The target is the ribonuclease VapC from Haladaptatus sp. R4.

Target sequence: MYGKALANSKARDSEKPTKNSAKNLTRISKRDRMNCLDSSFLIDYLEGDDGAQAWLDDREDTMLATTTVALYETYRGVLWSHSPMTMDDVFDTFDWATVLDFDETAARESAQIQRELRENGTPVGTPDVMIGAIVRSIGGTVVTRDSDFDYIRGVDVENY

Starting nanobody, numbered sequentially along the chain: QVQLQESGGGLVQAGDSLRLSCAASGRTSRTNVMGWFRQAPGKEREFVAGIKLRSGSTHYADFVKGRFTISRDNVKNTVYLQMNSLKPEDTAVYYCAAARTFLDIGLEKFYDYWGQGTQVTVSS

This is the structural model for those sequences.
């Protein structure tokens, strides 16, 4: 219904930093693809993981996003821990990233991905399907440590 | 990379006040916490105070007991430590530090960038 809303957002991502890690470079520069951080990345970064922090340090000028689904999982993880970190701390840590909503287009895409996964016998957890759907909808790359995204057709995957 | 430069240290008498400054420069946009640590001769470095840069929330070590106040000037990218009612046991090298994560602002392993330190000496 409103799939164009993400493409029509105010270009909050006006900076165009570039990095050269991509799985599909045929006619689209990897500089133009949105790198979307999944919940595993967000949690690792918050916990001081060297790999996640180094990955981000290398990408000063890259357009970076996350999703409301990944944020939800991260907020839930923080609330279940005994850490003094708050949900506002999580949001403030990533306020430089574009936040992509789970909208009606993503809901349709999620249903399609689930059918594809069932047909292939390769189940993937619902939050990862929802994140994959958002990323697939915009032709982006998911940044993750989770190999389950490899089963989602049409989504580029970058590990850290 | 973030560079931190402390200033304002010196020699004072017990009961005096002193204000330390820490100016941050470089790539500061992903820095979320700044704090002060101190190291007395022969002792391990210990947390003094920290501030969340966006919210202004502060955290203090128990030994501070309201004597020290941390604050920030967002325009100057500078953090201050106002130290009042100084005691000889406050004598130490004071280090400014900055962190990208909020995981535990009292724990030095989560601070990514460190200044060179400034000496504070409190004589009786």
């Amino acid at each position: 219904m409103y799939g164009k809303a993400l493409a029509n957002s105010k270009a909050r991502d006006s900076e165009k930093p570039t990095k050269n890690s991509a799985k599909n470079l045929t006619r689209i520069s990897k500089r133009d693809r949105m790198n979307c951080l999944d919940s595993s990345f967000l949690i690792d970064y918050l916990e001081g993981d060297d790999g996640a922090q180094a990955w981000l340090d290398d990408r000063e000028d890259t357009m970076l996003a996350t999703t409301t689904v990944a944020l939800y999982e991260t907020y839930r993880g923080v609330l279940w821990s005994h850490s003094p970190m708050t949900m506002d701390d999580v949001f403030d840590t990533f306020d430089w990233a574009t936040v992509l909503d789970f909208d009606e287009t993503a809901a349709r895409e999620s249903a399609q991905i689930q059918r594809e996964l069932r047909e292939n016998g390769t189940p993937v957890g619902t939050p990862d399907v929802m994140i994959g759907a958002i990323v697939r909808s915009i032709g982006g790359t998911v940044v993750t440590r989770d190999s389950d995204f490899d089963y989602i057709r049409g989504v580029d995957v970058e590990n850290y | 990379q973030v560079q931190l430069q402390e200033s304002g240290g010196g020699l004072v008498q017990a009961g005096d006040s002193l204000r330390l400054s820490c100016a941050a420069s470089g790539r500061t946009s992903r820095t979320n916490v700044m704090g002060w640590f101190r190291q007395a001769p022969g002792k391990e470095r210990e947390f003094v105070a920290g501030i969340k840069l966006r919210s202004g929330s502060t955290h203090y070590a128990d030994f501070v007991k309201g004597r020290f106040t941390i604050s920030r000037d967002n325009v100057k990218n500078t953090v201050y430590l106002q130290m009042n009612s100084l005691k000889p046991e406050d004598t130490a090298v004071y280090y400014c530090a900055a962190a990208r994560t909020f995981l535990d602002i009292g724990l030095e392993k989560f601070y990514d960038y460190w200044g060179q330190g400034t000496q504070v000496t409190v004589s009786s």

All structures and binding outcomes described here were predicted by computation, and none was measured.

The first mutant was R30G+R54L. In the starting design, which served as the baseline, R30 of CDR1 lay against the target's L56 and W96, while R54 of CDR2 rested on its D92 and formed a salt bridge with D95. The variant was predicted to bind far less avidly than the baseline, and no reliable complex emerged. Removing two positive charges opposite an acidic surface was a plausible cause, though the mutations could not be judged separately.

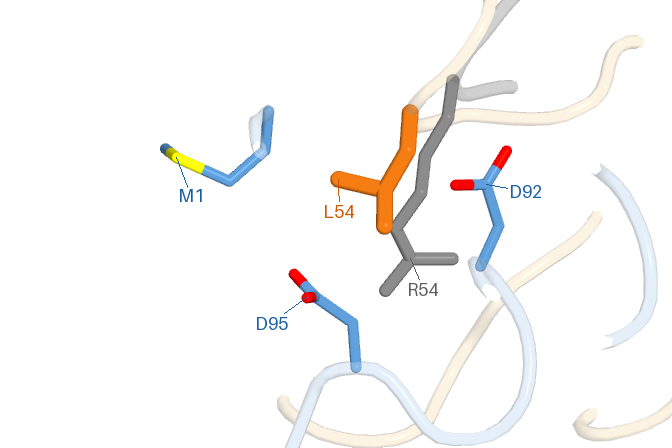
R54L near the target's D92 and D95, with the old side chain in gray, the new one in orange and target residues in blue. Here and below, any dashes link polar atoms that lie close in one sampled model; the text follows the consensus of the predictions, so the two can differ.

F110I+D112P altered two CDR3 residues: F110 had no persistent contact, and D112 only grazed the target's Q53. As a result, predicted affinity was lost, and the binding mode became uncertain. The contacts offered little explanation, but proline may have distorted the base of the loop.

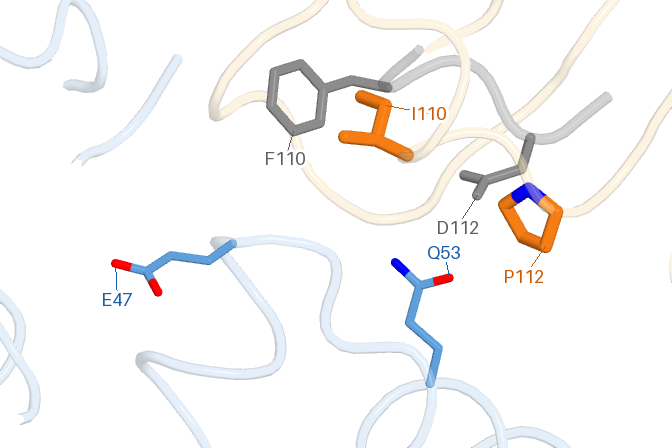
F110I+D112P with the target's E47 and Q53.

S55G removed a CDR2 side chain that made no lasting contact with the target. The computed verdict was weaker binding, without a well-defined complex. No lost contact accounted for this; glycine may have made the loop too flexible.

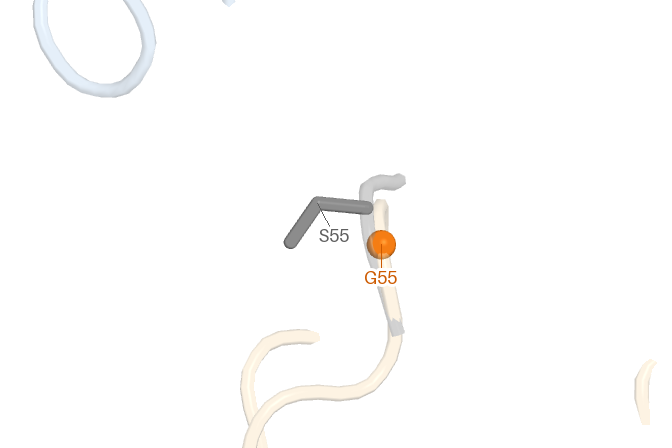
S55G, with no target residue near enough to be drawn.

R30A shortened the arginine lying on the target's L56 and W96. In the prediction, it appeared to compromise binding severely, leaving no dependable placement for the nanobody. This single mutation showed the importance of R30: a methyl group presumably could neither cover those hydrophobic residues nor complement the acidic ones nearby.

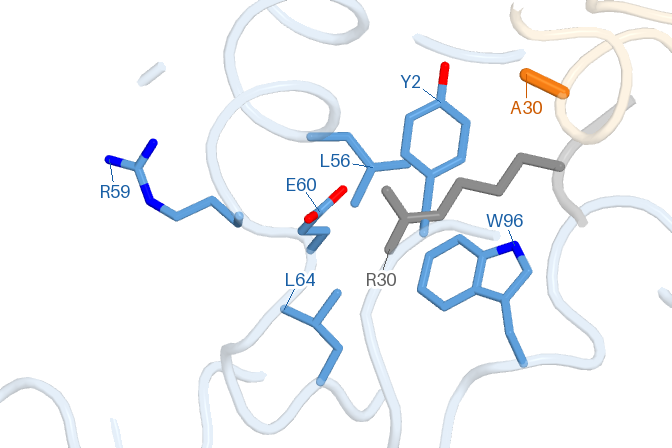
R30A among the target's L56, E60 and W96.

K52R+R100K exchanged one basic residue for the other at two sites. K52 of CDR2 had formed a salt bridge with the target's D89; R100 of CDR3 had formed one with D57 and also packed against and hydrogen-bonded to Q53. The pair was predicted to be highly detrimental relative to the baseline, and the complex was left unresolved. Since charge was conserved, side-chain length or hydrogen-bonding geometry probably mattered at one or both sites.

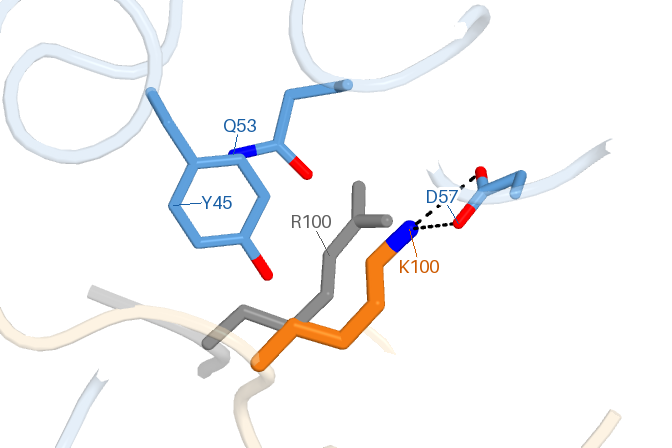
R100K beside the target's Y45, Q53 and D57.

F102K+D112Y replaced the CDR3 phenylalanine that rested on the target's M85 and D89, along with the aspartate that brushed Q53. The variant was expected to bind much less avidly than the baseline, and it adopted no convincing orientation. Lysine may have been a poor substitute for a flat ring, although the bulky tyrosine at 112 could also have been responsible.

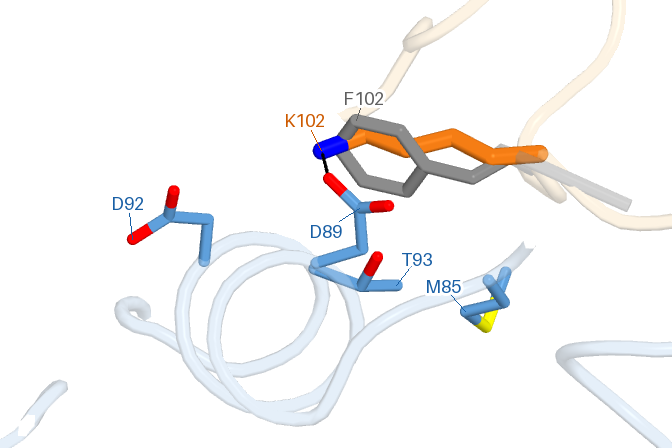
F102K with the target's M85, D89, D92 and T93.

R54T+F102Y changed the arginine paired with the target's D95 and the ring lying on its M85 and D89. Predicted affinity was neither gained nor lost, so the baseline stood. T54 still touched the target's D92 but lacked the salt bridge, while Y102 kept the ring's contacts and added D92 and T93. That salt bridge therefore seemed dispensable, at least alongside the tyrosine.

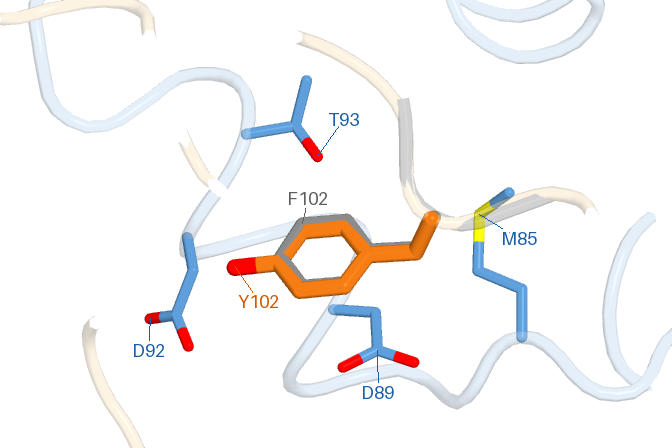
F102Y, from R54T+F102Y, with the target's M85, D89, D92 and T93.

R30E reversed the charge of the residue covering the target's L56 and W96. The computed call was much worse binding, with no trustworthy complex. A carboxylate here would probably be repelled by the target's D57 and E60, besides offering less surface for packing.

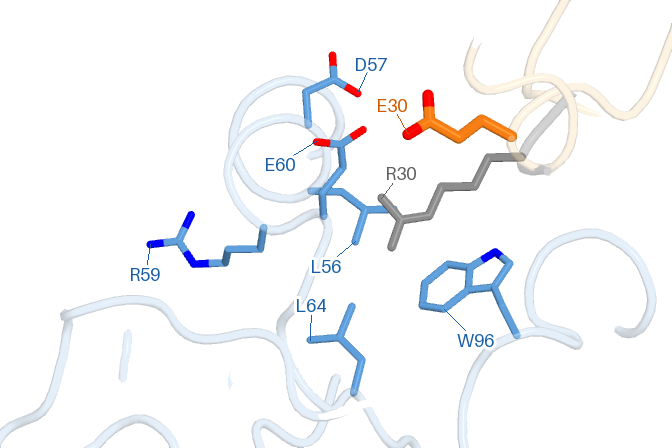
R30E overlaid on the baseline's pose, near the target's L56, D57, E60 and W96.

R30K placed lysine at the same site over the target's L56 and W96. In the model, it appeared to weaken binding, though less severely than alanine or glutamate, and the binding mode was again unclear. Positive charge apparently supplied only part of what the site needed. Arginine's flat guanidinium group packs well against aromatic rings and donates hydrogen bonds in several directions, which may explain the remainder.

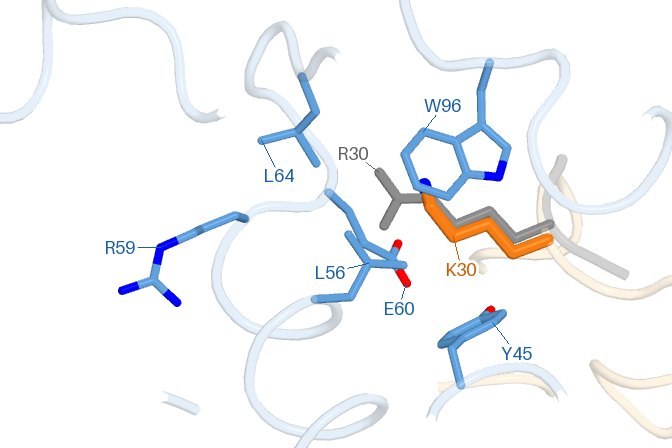
R30K near the target's L56, E60 and W96.

F102Y, this time alone, added a hydroxyl to the ring resting on the target's M85 and D89. It was predicted to be neutral relative to the baseline and was not retained. The tyrosine preserved both contacts and also reached the target's D92, suggesting that the site had room for a hydroxyl but gained little from it.

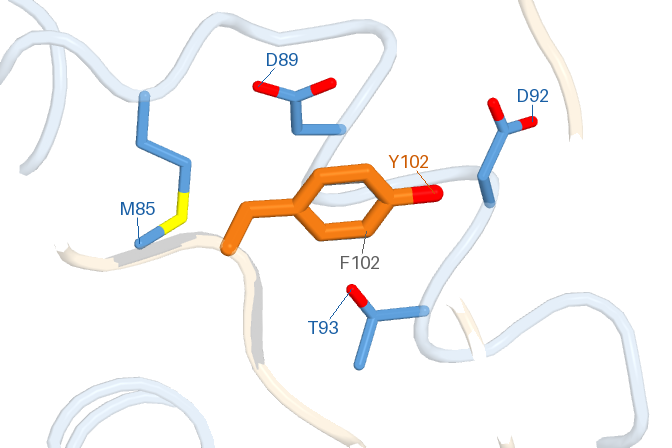
F102Y alone, with the target's M85, D89, D92 and T93.

R27D changed the CDR1 arginine that lay against the target's E60 and formed a salt bridge with it. The variant was predicted to bind far less avidly than the baseline, and no credible complex was obtained. The likely reason was that an attractive ion pair had given way to two neighbouring negative charges.

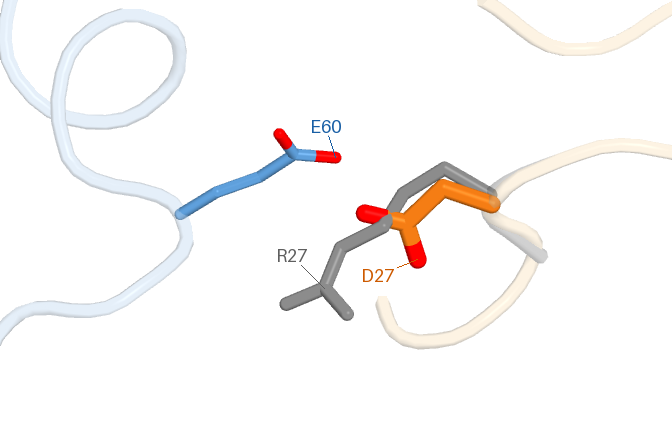
R27D overlaid on the baseline's pose, opposite the target's E60.

R27E+R30T+R100S replaced three arginines, which had respectively engaged the target's E60, its L56 and W96, and its Q53 and D57. A large share of the predicted affinity was lost, along with any settled binding mode. This agreed with the single mutants at 27 and 30, but revealed nothing separate about position 100.

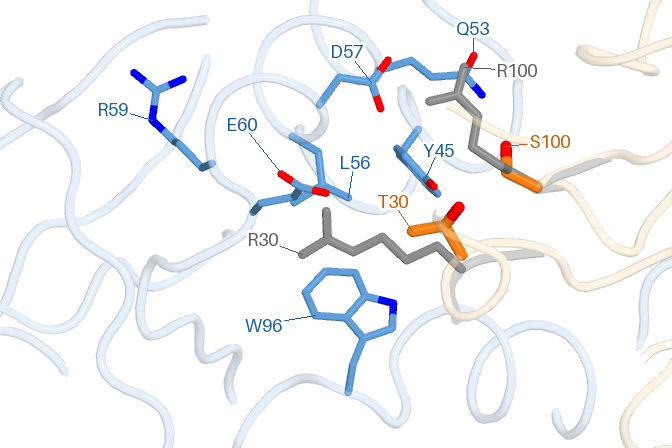
R30T and R100S overlaid on the baseline's pose, with the target's Q53, L56, D57, E60 and W96.

N32P+K52Y+L103M touched all three CDRs. N32 had made marginal contact with the target's D92 and T93, K52 had paired with D89, and L103 had lain against E47 and M85. The computed verdict was far weaker binding, with the nanobody's position undetermined. Loss of the salt bridge and a proline constraint in CDR1 were both plausible causes, but no mutation was isolated.

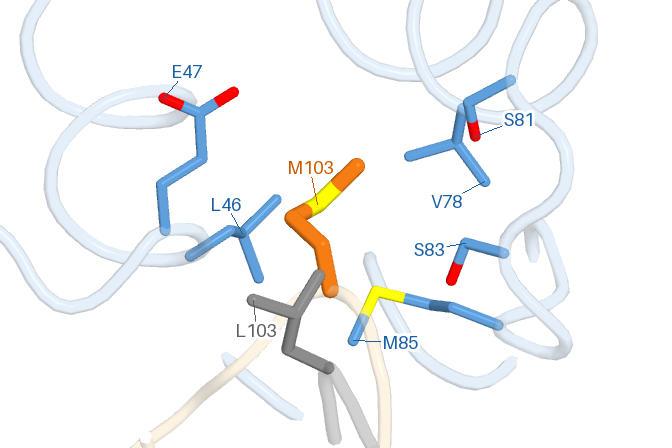
L103M near the target's L46, E47 and M85.

F102L+L103I kept two adjacent CDR3 residues hydrophobic while changing their shapes. Both originals had touched the target's M85, with F102 also on D89 and L103 on E47. In the prediction, the pair appeared to impair binding and gave no reliable complex. Hydrophobicity alone seemed insufficient: the missing ring, the branching of isoleucine next to the backbone, or both may have spoiled the fit.

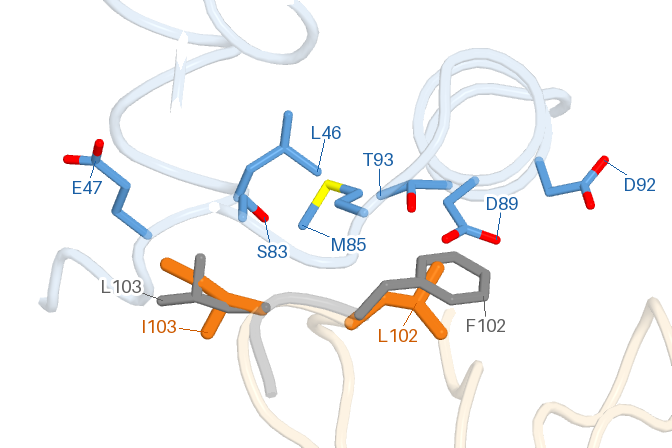
F102L+L103I with the target's E47, M85, D89 and D92.

L103R put a charged side chain in place of the leucine on the target's E47 and M85. It was predicted to be beneficial and became the new baseline. R103 packed against the target's L46 and E47 and hydrogen-bonded to the backbone of E47, while its M85 contact and the hydrogen bond from the binder's T101 to the L46 backbone disappeared. A long hydrogen-bond donor probably suited this polar, acidic edge better than leucine did, even without a salt bridge.

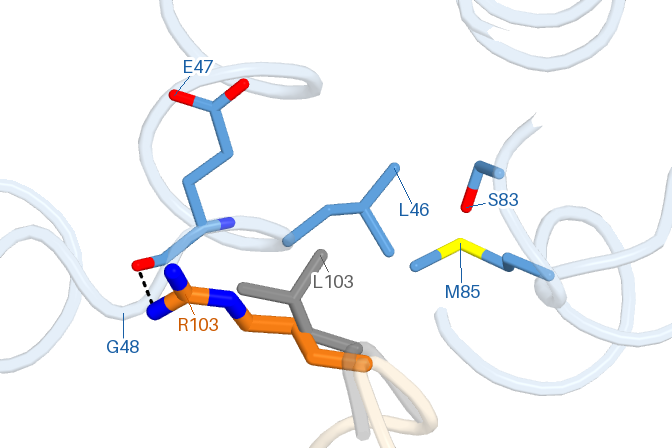
L103R beside the target's L46, E47 and M85.

N32L+T101L was built on that baseline, in which N32 skimmed the target's D92 and T93 and T101 rested on L46. The variant was expected to bind more avidly, and both mutations were carried forward. L32 packed on the target's T93 and L101 on Y45, although the binder's R103 no longer packed on E47. The leucines probably buried more nonpolar surface, and T101 had no hydrogen bond left to sacrifice, but their individual contributions were unknown.

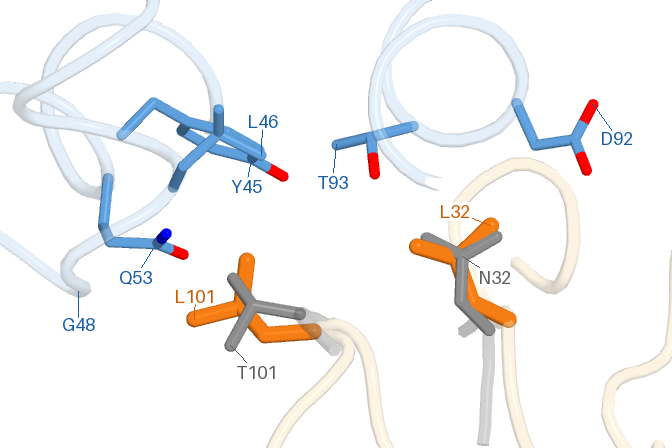
N32L+T101L with the target's Y45, L46, D92 and T93.

S29L+L32N+F110N returned position 32, then packed on the target's T93, to asparagine, and changed S29 of CDR1 and F110, neither of which had a persistent contact. Affinity was predicted to be essentially unchanged, and the baseline was kept. L29 reached the target's W96 and the binder's R54 gained packing on D95, whereas N32 only grazed D92 and T93, and N110 made no steady contact. The new packing may have offset what was given up at 32.

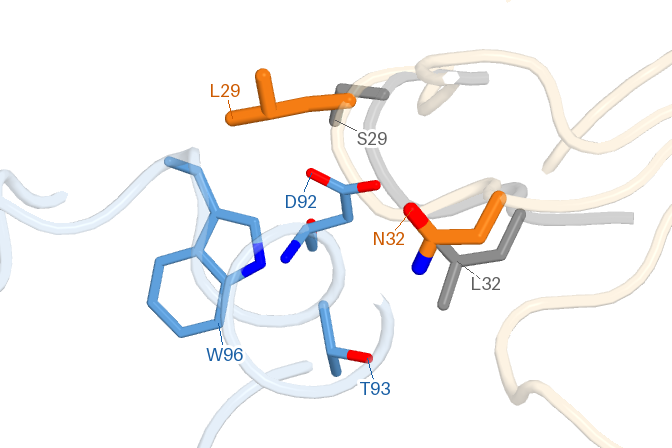
S29L and L32N with the target's D92, T93 and W96.

S29L+R54K+F110N left L32 in place. It changed the same two residues without steady contacts, together with the arginine that rested on the target's D92 and paired with D95. The computed call was better binding, and all three mutations were kept. K54 retained the salt bridge, packed on both aspartates and added a hydrogen bond to the backbone of D92. L29 only brushed the target's E60, N110 still had no stable contact, and the binder's R100 lost its hydrogen bond to Q53. Lysine's fit was a plausible source of the gain, but this mutant differed from the previous one at both 32 and 54, so R54K could not be credited alone.

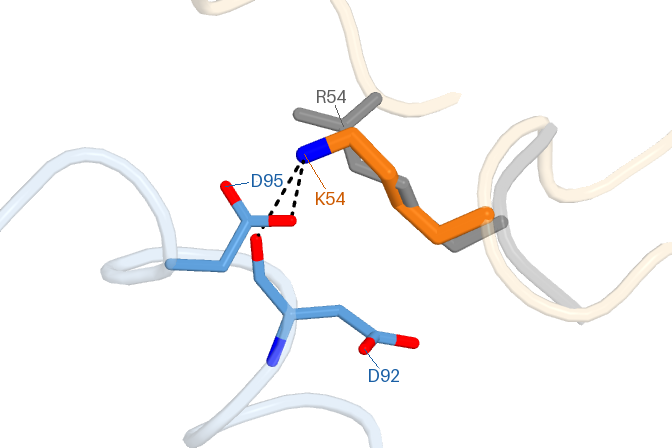
R54K with the target's D92 and D95.

The best design overall thus carried S29L+N32L+R54K+T101L+L103R+F110N. It was predicted to bind far better than the starting nanobody, with moderate confidence in the modelled interface.

Final sequence: QVQLQESGGGLVQAGDSLRLSCAASGRTLRTLVMGWFRQAPGKEREFVAGIKLKSGSTHYADFVKGRFTISRDNVKNTVYLQMNSLKPEDTAVYYCAAARLFRDIGLEKNYDYWGQGTQVTVSS

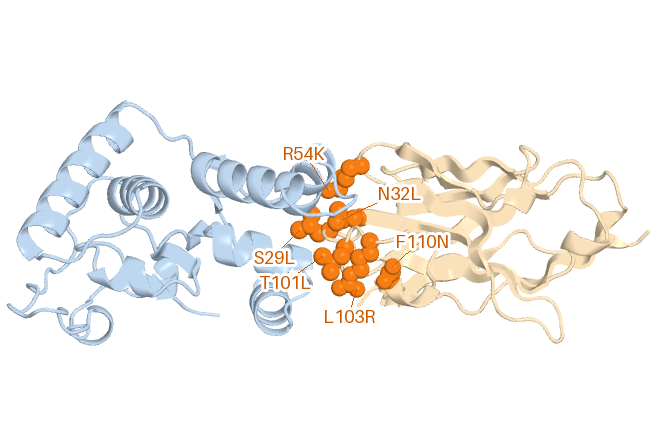
The whole final complex, with the target in pale blue, the binder in pale orange and the side chains that differ from the start as orange spheres.

The predictions favored a binder that met this target's acidic residues with precisely placed positive charges. Arginine at 30 had the strongest support: in the final complex it covered the target's L56 and W96, hydrogen-bonded to Y45 and formed salt bridges with D57 and E60, and even lysine fell short there. The binder's R27 paired with the target's E60, K52 with D89, R100 with D57 and K54 with D95. Position 54 seemed the most forgiving of these, while 52 and 100 were changed only in combinations.

Around those charges, the predictions favored an aromatic ring at 102 and leucines at 32 and 101, the leucines facing the target's T93 and Y45. Arginine was preferred to leucine at 103, although it was not among the main contacts in the final complex. They disfavored acidic residues at 27, any tested replacement of R30, and glycine at 55. Combinations that introduced proline into a loop, removed the ring at 102, or swapped lysine and arginine at 52 and 100 were also predicted to bind less well.